# Interface mutations in a minibinder against YkvN

The starting design is an 82-residue minibinder that lays two helices against YkvN, an uncharacterized HTH-type transcriptional regulator from Bacillus subtilis.

Target sequence: MKKFSCGFEVTKEVIGGKWKGLVLYFLMNGPKRTSELKRIIPNITQKMLIQTLRELEASGLVSRKMYNQVPPKVEYSSTELGESLKPILQELCQWGGYYAEQEYAEGEYEIVQPEQLS

Starting design: SLSFEERKQELREEAAKVMTLIFNLIQTDKKNEDEHLTDFHKVNFIYADAARDDFTEKDFKDSEKRLMKLRDKHIAAAKALQ

Folding the sequences together gives this model.
Amino acid sequence: MKKFSCGFEVTKEVIGGKWKGLVLYFLMNGPKRTSELKRIIPNITQKMLIQTLRELEASGLVSRKMYNQVPPKVEYSSTELGESLKPILQELCQWGGYYAEQEYAEGEYEIVQPEQLS
Amino acid sequence: SLSFEERKQELREEAAKVMTLIFNLIQTDKKNEDEHLTDFHKVNFIYADAARDDFTEKDFKDSEKRLMKLRDKHIAAAKALQ
Repeated sequence: MKKFSCGFEVTKEVIGGKWKGLVLYFLMNGPKRTSELKRIIPNITQKMLIQTLRELEASGLVSRKMYNQVPPKVEYSSTELGESLKPILQELCQWGGYYAEQEYAEGEYEIVQPEQLS
Repeated sequence: SLSFEERKQELREEAAKVMTLIFNLIQTDKKNEDEHLTDFHKVNFIYADAARDDFTEKDFKDSEKRLMKLRDKHIAAAKALQ
């Protein structure tokens, strides 16, 4: 039996850490190949991206679709369960922008992908 | 002698062939499916990177070396299934 101090601890287990929430966030804009995700999140290593996707898939938040074409394509998408996090991730994104505006000096930072989920 | 752009196109064509080889192994060699999928993504990174304008001669040499290792690995895996 798993025991958690609160629901937030469960959230940290499934989307916590440096990369899981970020990868899931960008998948909410539509299906993406690993190369497309790497371009959007350039600081993630290829190894970490592959592992992050595997873990998100194991948690049921991301699904994989394989296309038998030339060359073959493998795409990842958020699932219905993954999409249920959308309003939460939108609020976190907005708060992150607010924090940066309040706490960082002008010109000290840049939000490269000022994406708004719709 | 080939231009750098022509060499990049040849690298992409070879990567596409290796992607097809690994894709088939994902489906036929289920015991090793996770390993094959990981390697498929590695080759797909090479395929995508080689199309970029900022792909350098160093990137090419590194990618070619990695691609040839992945190709040889999966040729051997395919033969082992026959």

Binder helix 1 rests on the target's Met66, Tyr67, Asn68, Pro71 and Pro72. Helix 2 reaches from the target's strand residues Arg64, Val74 and Tyr76 to a helical surface that includes Thr34, Ser35, Ile50 and Arg54.

All structures and outcomes here are computed predictions, untested by experiment. Each trial modifies the current lead, initially the starting design, and is compared with it. Residues belong to the binder unless marked as the target's.

## Trial 1: N44Q

Asn44, in helix 2, only grazes target Arg33, Thr34 and Ser35. The predicted binding outlook for N44Q is probably negative, and it is not kept. Gln44 hydrogen-bonds to target Thr34 and Ser35, but Arg52 now lies close to target Arg39, and their repulsion may offset the gain.

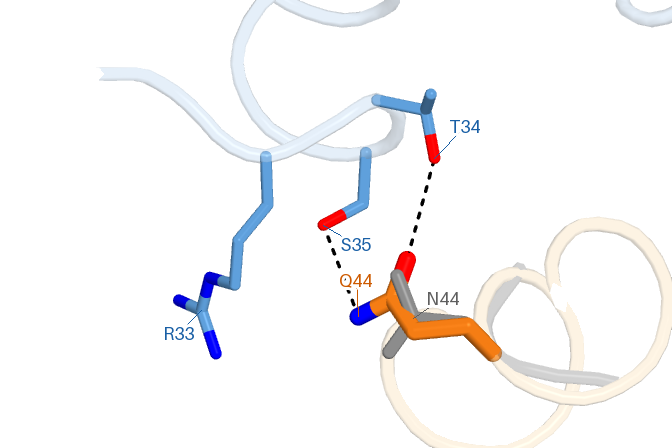
N44Q beside target Arg33, Thr34 and Ser35, with the old side chain gray, the new one orange and target residues blue. In every panel, a dashed line is a polar contact in that particular model; only those that persist from model to model count as bonds in the text.

## Trial 2: F45I/R52F

Phe45, in helix 2, covers target Thr34, Ser35, Lys38, Gln46 and Ile50, while loop residue Arg52 brushes target Arg39. For this variant, modelled affinity holds steady, and the current lead stays. Ile45 reaches only target Ser35 and Gln46, and Phe52 lies against target Arg39. A loss at one site may cancel a gain at the other.

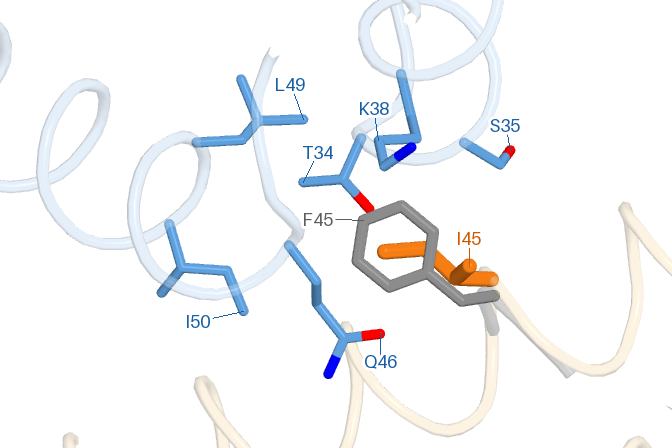
F45I among target Thr34, Ser35, Lys38, Gln46 and Ile50.

## Trial 3: T20G/T38D

Thr20, in helix 1, rests on target Pro72; Thr38, in helix 2, touches target Ile50 and hydrogen-bonds to target Arg54. Binding is predicted to weaken, and the pair is dropped. Asp38 forms a salt bridge with that arginine, but Gly20 hardly reaches the proline. Lost packing and glycine's poor helix propensity may be responsible, though neither mutation is isolated.

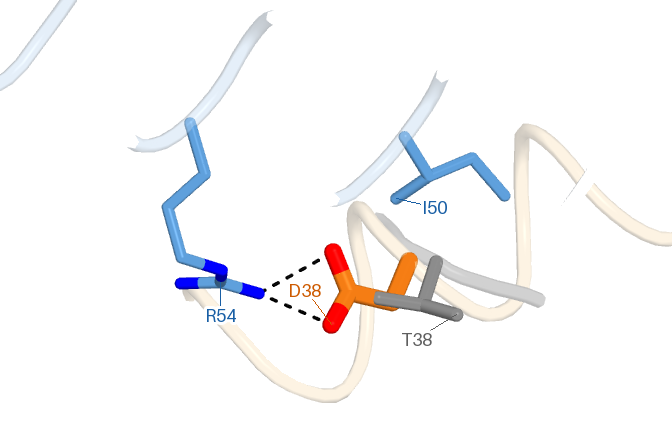
T38D beside target Ile50 and Arg54.

## Trial 4: H41W

His41, in helix 2, hydrogen-bonds to target Thr34 and Tyr76 and touches target Ile50 and Val74. Against the current lead, H41W is predicted to be worse and is discarded. Trp41 keeps the bond to target Thr34 but turns toward target Ser35, Lys38 and Gln46, while Thr38 loses its contacts. The indole seems too bulky for this site.

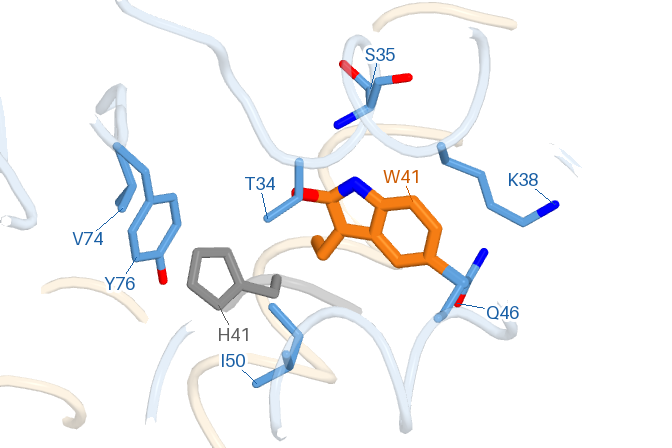
H41W among target Thr34, Ser35, Gln46, Ile50 and Tyr76.

## Trial 5: H41S/Y47M

His41 links target Thr34 and Tyr76, and Tyr47, in helix 2, leans on target Pro71. The computed binding outlook is neutral, so neither mutation is adopted. Ser41 still bonds to target Thr34, and Met47 still meets the proline. Added packing, such as Phe23 on target Val74, may make up for contacts lost at positions 38 and 41.

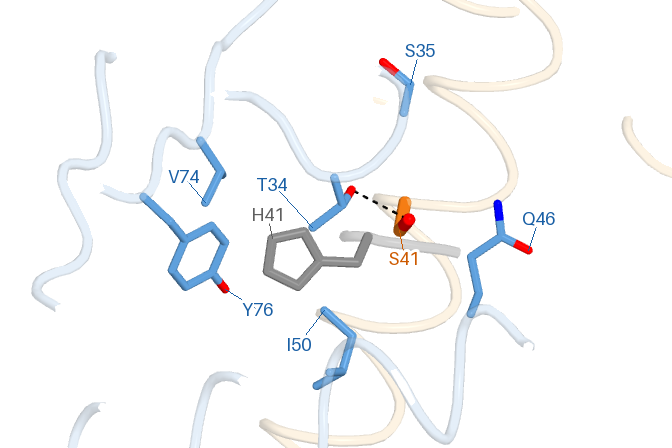
H41S among target Thr34, Gln46, Ile50 and Tyr76.

## Trial 6: L37F/Y47V

Leu37, in helix 2, sits on target Arg64 and Val74, and Tyr47 on target Pro71. Predicted affinity declines for this variant, which is set aside. Phe37 adds target Met66, but Val47 has no lasting contact, and Ala16, Met19 and Thr20 each lose a proline contact. A looser hold on that target loop plausibly outweighs the gain.

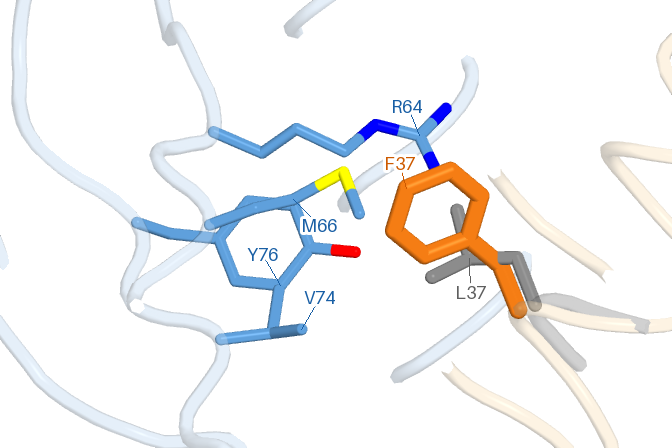
L37F beside target Arg64, Met66 and Val74.

## Trial 7: R52F

Arg52 makes only glancing contact with target Arg39. With R52F alone, binding is predicted to improve slightly, and the variant becomes the current lead. Phe52 settles against that arginine, and Asn44 gains a hydrogen bond to target Ser35. The likely benefit is trading a like charge for a ring that arginine can lie against.

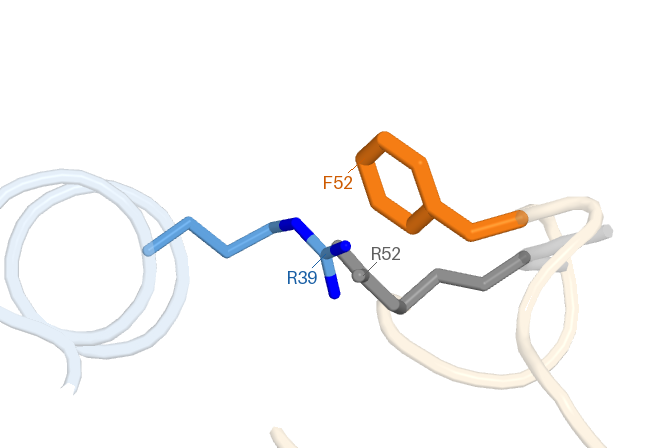
R52F beside target Arg39.

## Trial 8: F45Y

In the current lead, Phe45 contacts target Thr34, Ser35, Lys38 and Gln46. F45Y comes out worse in the prediction and is not retained. Tyr45 loses target Lys38, and Leu37 loses target Val74. The added hydroxyl may be hard to accommodate without disturbing the helix's fit.

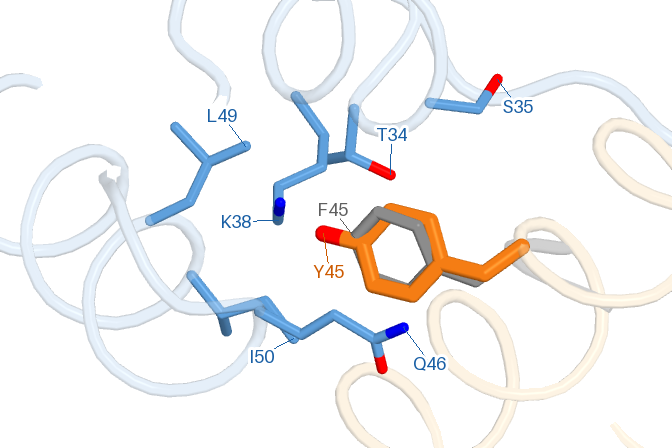
F45Y among target Thr34, Ser35, Lys38 and Gln46.

## Trial 9: H41D/N44E

His41 hydrogen-bonds to target Thr34 and Tyr76, and Asn44 to target Ser35. The modelled binding outlook is slightly positive, and both mutations join R52F in the current lead.

Asp41 gives up target Val74 and Tyr76 but keeps the bond to target Thr34 and forms a salt bridge with target Arg54. Glu44 lies along target Arg33 and bonds to both the backbone and side chain of target Ser35. Acids probably suit this arginine-rich surface, although their separate contributions are unknown.

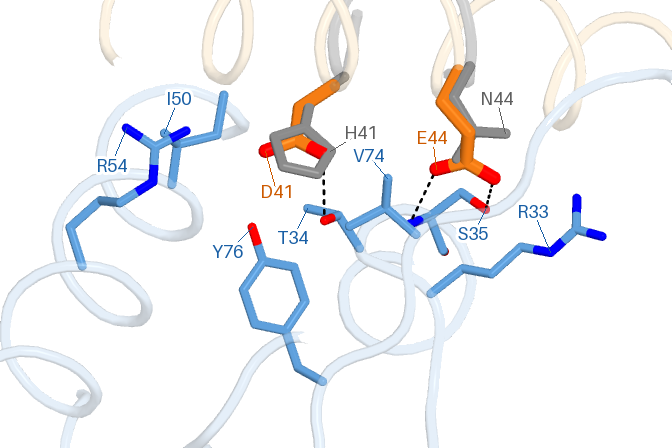
H41D/N44E with target Arg33, Thr34, Ser35, Arg54 and Tyr76.

## Trial 10: E44W/F52Y

Glu44 engages target Arg33 and Ser35, and Phe52 rests on target Arg39. For this variant, predicted affinity falls steeply, and it is rejected. Tyr52 adds a hydrogen bond to target Arg39, but Trp44 lacks the bond to the backbone of target Ser35. Asp41 also leaves target Thr34, and Asp54 loses a salt bridge with target Arg39. Replacing the carboxylate with a bulky ring is a plausible cause.

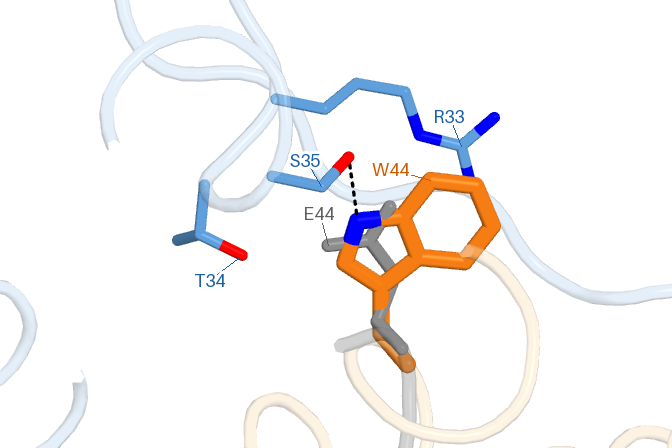
E44W beside target Arg33, Thr34 and Ser35.

## Trial 11: T38Y/D49Y

Thr38 contacts target Ile50 and Arg54, while Asp49, in helix 2, forms a salt bridge with target Arg39. Binding is predicted to be much weaker, so the current lead stands. Tyr38 keeps only target Ile50, Tyr49 moves to target Lys38, and Asp41 loses target Thr34. Giving up polar links to both arginines probably contributes.

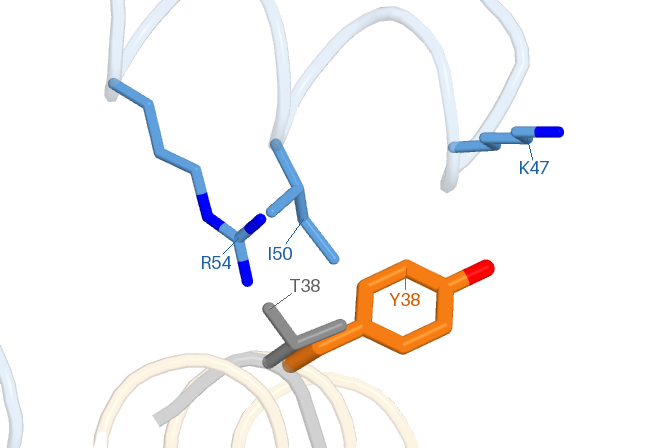
T38Y beside target Lys47, Ile50 and Arg54.

## Trial 12: F23W/F52E

Phe23, in helix 1, nestles against target Met66, Tyr67, Asn68 and Pro72, and Phe52 against target Arg39. Compared with the current lead, the pair is computed to be far worse and is dropped. Both new residues keep the same partners, and Glu44 merely loses packing with target Ser35. The contacts do not explain so large a decline.

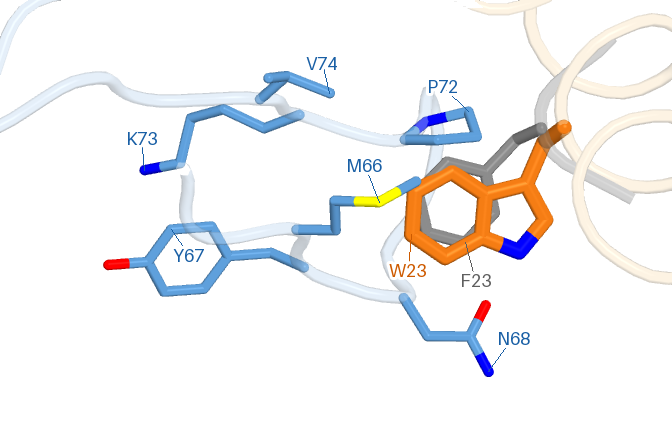
F23W among target Met66, Tyr67, Asn68 and Pro72.

## Trial 13: E44K/F45I

Glu44 holds target Arg33 and Ser35, while Phe45 spans target Thr34, Ser35, Lys38, Gln46, Leu49 and Ile50. The predicted binding outlook is strongly negative, and neither mutation is kept. The binder shifts, placing Lys44 on target Thr34 and Ile50, and Ile45 on target Lys47 and Ile50. Reversing the charge beside target Arg33 while removing the aromatic ring may unseat helix 2.

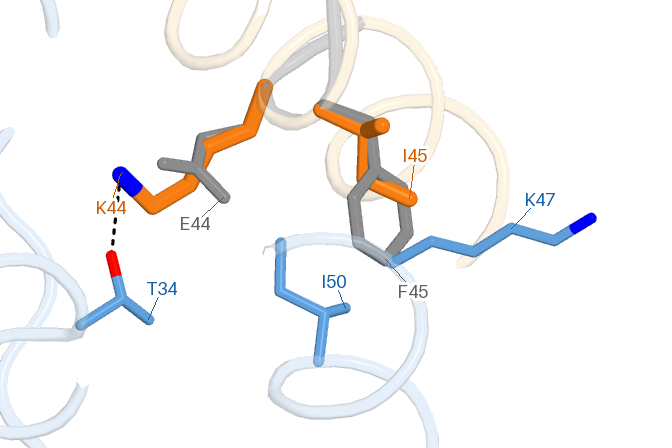
E44K/F45I with target Thr34, Lys47 and Ile50, the old binder laid onto the new pose.

## Trial 14: F52Y

Phe52 lies against target Arg39. For the F52Y variant, expected affinity holds steady, and phenylalanine stays. Tyr52 makes the same contact, suggesting that either ring serves. This points to E44W as the main liability in trial 10.

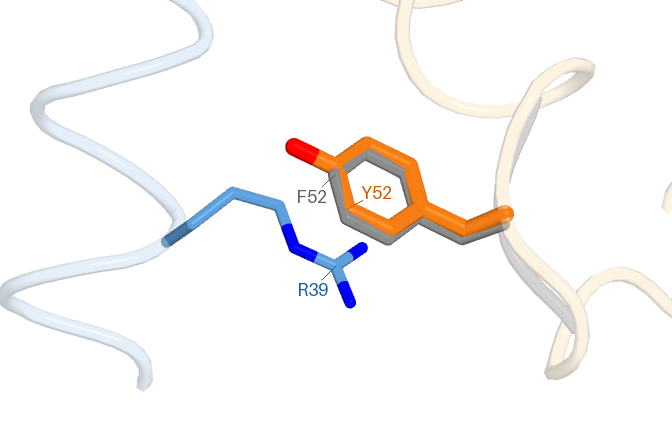
F52Y beside target Arg39.

## Trial 15: E44T/F45Q

Glu44 bonds to target Ser35, and Phe45 covers the adjacent helical surface. Modelled binding weakens, and the pair is discarded. Thr44 only skims target Arg33, Gln45 finds no stable partner, and Asp49 loses its salt bridge. Threonine is probably too short and glutamine too polar to stand in for the originals.

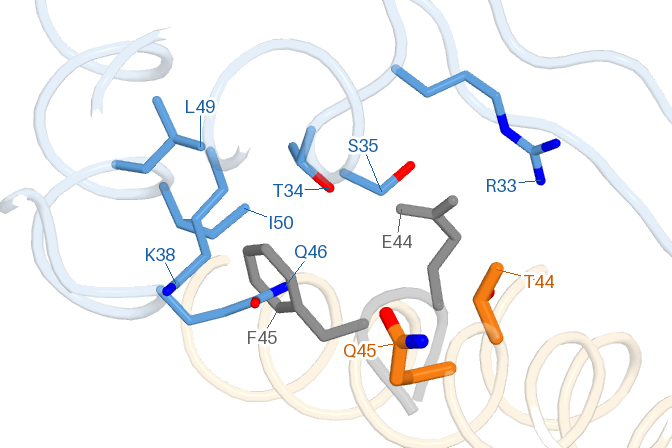
E44T/F45Q among target Arg33, Ser35, Lys38, Gln46 and Ile50.

## Trial 16: D41W

Asp41 bonds to target Thr34, touches target Ile50 and pairs with target Arg54. Against the current lead, D41W is predicted to be far worse and is rejected. Trp41 touches target Arg33, Thr34, Ile50, Val74 and Tyr76 but makes neither polar link. Together with trial 4, this suggests that the site prefers a slimmer polar group to a broad ring.

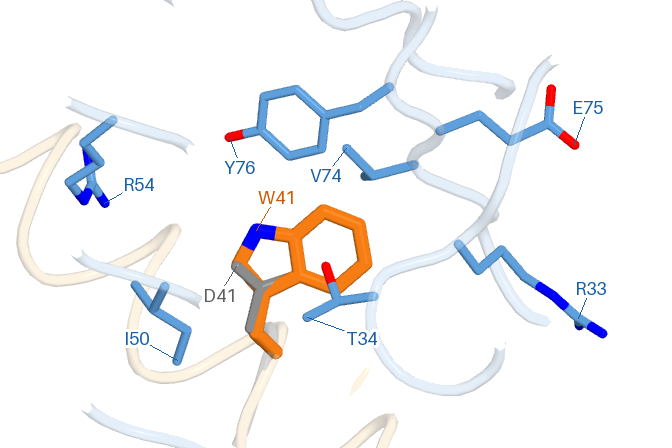
D41W among target Arg33, Thr34, Ile50, Arg54 and Tyr76.

## Trial 17: F45S/D54Y

Phe45 fills the patch around target Lys38 and Ile50, and loop residue Asp54 pairs with target Arg39. The computed binding outlook is negative, leaving the current lead in place. Ser45 makes just a hydrogen bond to target Gln46, and Tyr54 has no persistent contact. Both the lost packing and the lost salt bridge could contribute.

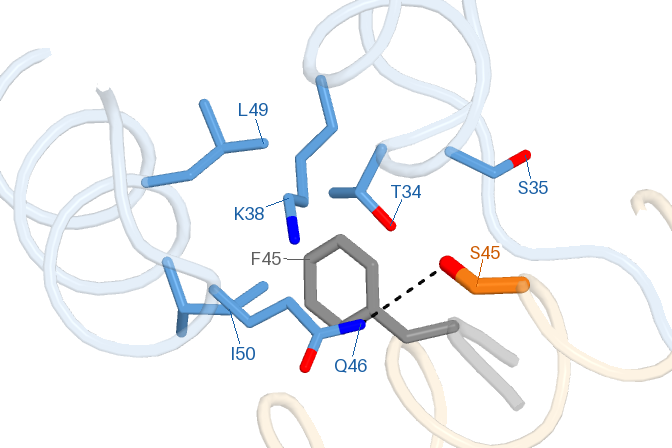
F45S among target Thr34, Lys38, Gln46 and Ile50.

## Trial 18: T38W/Y47W

Thr38 meets target Ile50 and Arg54, and Tyr47 meets target Pro71. Predicted affinity is about the same for this variant, which is not adopted. Trp38 spreads over target Lys47, Ile50, Gln51 and Arg54, and Trp47 adds target Arg33. The wider contact may only repay the loss of Thr38's hydrogen bond.

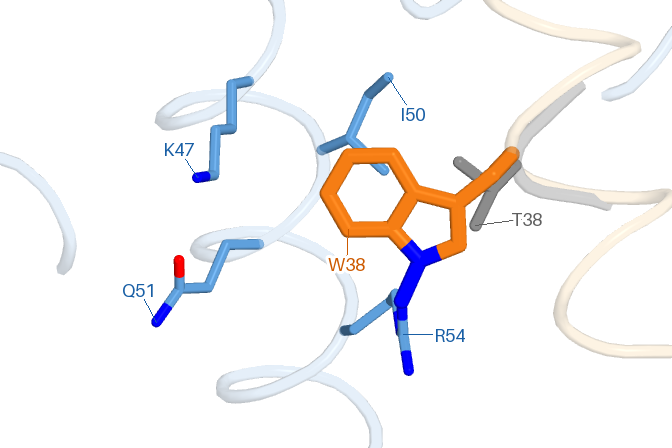
T38W beside target Lys47, Ile50, Gln51 and Arg54.

## Trial 19: L2M/D41E

Leu2, in the N-terminal loop, has no regular contact with the target; Asp41 engages target Thr34, Ile50 and Arg54. Binding is predicted to improve, making this variant the current lead.

Glu41 keeps the bond to target Thr34 and the salt bridge to target Arg54, and recovers the bond to target Tyr76 that histidine made. Leu37 gains packing against target Arg54 and Val74. Since Met2 also stays off the interface, glutamate's extra reach is the likelier cause, though it is not tested alone.

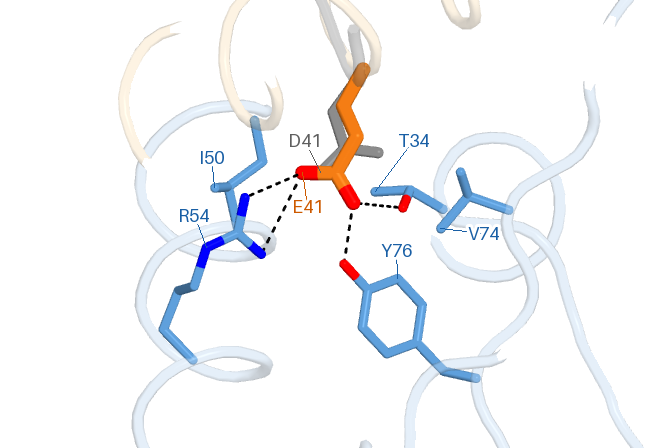
D41E among target Thr34, Ile50, Arg54 and Tyr76.

## Final design

The best design carries L2M/H41E/N44E/R52F. It is predicted to bind far better than the starting design, with a confidently modelled interface.

Final sequence: SMSFEERKQELREEAAKVMTLIFNLIQTDKKNEDEHLTDFEKVEFIYADAAFDDFTEKDFKDSEKRLMKLRDKHIAAAKALQ

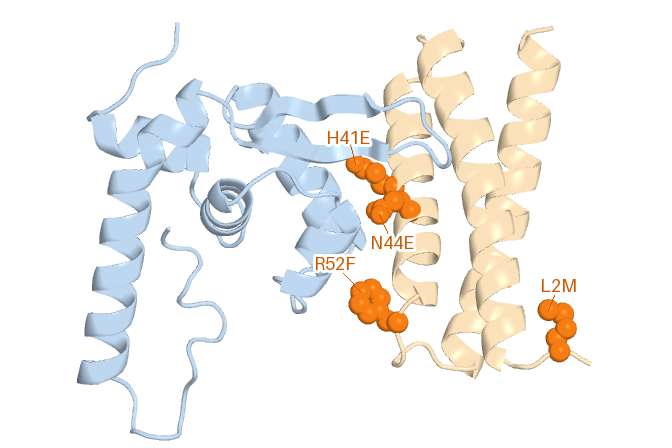
The final complex, with the target pale blue, the binder pale orange and side chains that differ from the start as orange spheres.

## What YkvN wants from a binder

The predictions favor acidic side chains facing the target's basic, helical surface. Glutamate at position 41 links target Thr34, Arg54 and Tyr76, and glutamate at 44 engages target Arg33 and Ser35. Next to them, phenylalanine is the preferred residue at 45. Target Arg39 is well served by Asp49 and Asp54 together with phenylalanine or tyrosine at 52.

The rest of the interface is mostly nonpolar packing. Ala16, Met19, Thr20, Phe23, Ile26, Leu37, Phe40 and Tyr47 cover the target's strands and its Pro71–Pro72 loop.

Single mutations argue against tryptophan at 41, tyrosine at 45 and probably glutamine at 44. Paired mutations argue less directly against bulky, short or positive replacements for Glu44, polar residues at 45, smaller residues at 20 and 47, removal of the acids at 49 and 54, and F23W/F52E. Enlarging side chains simply to cover more surface brings no predicted gain.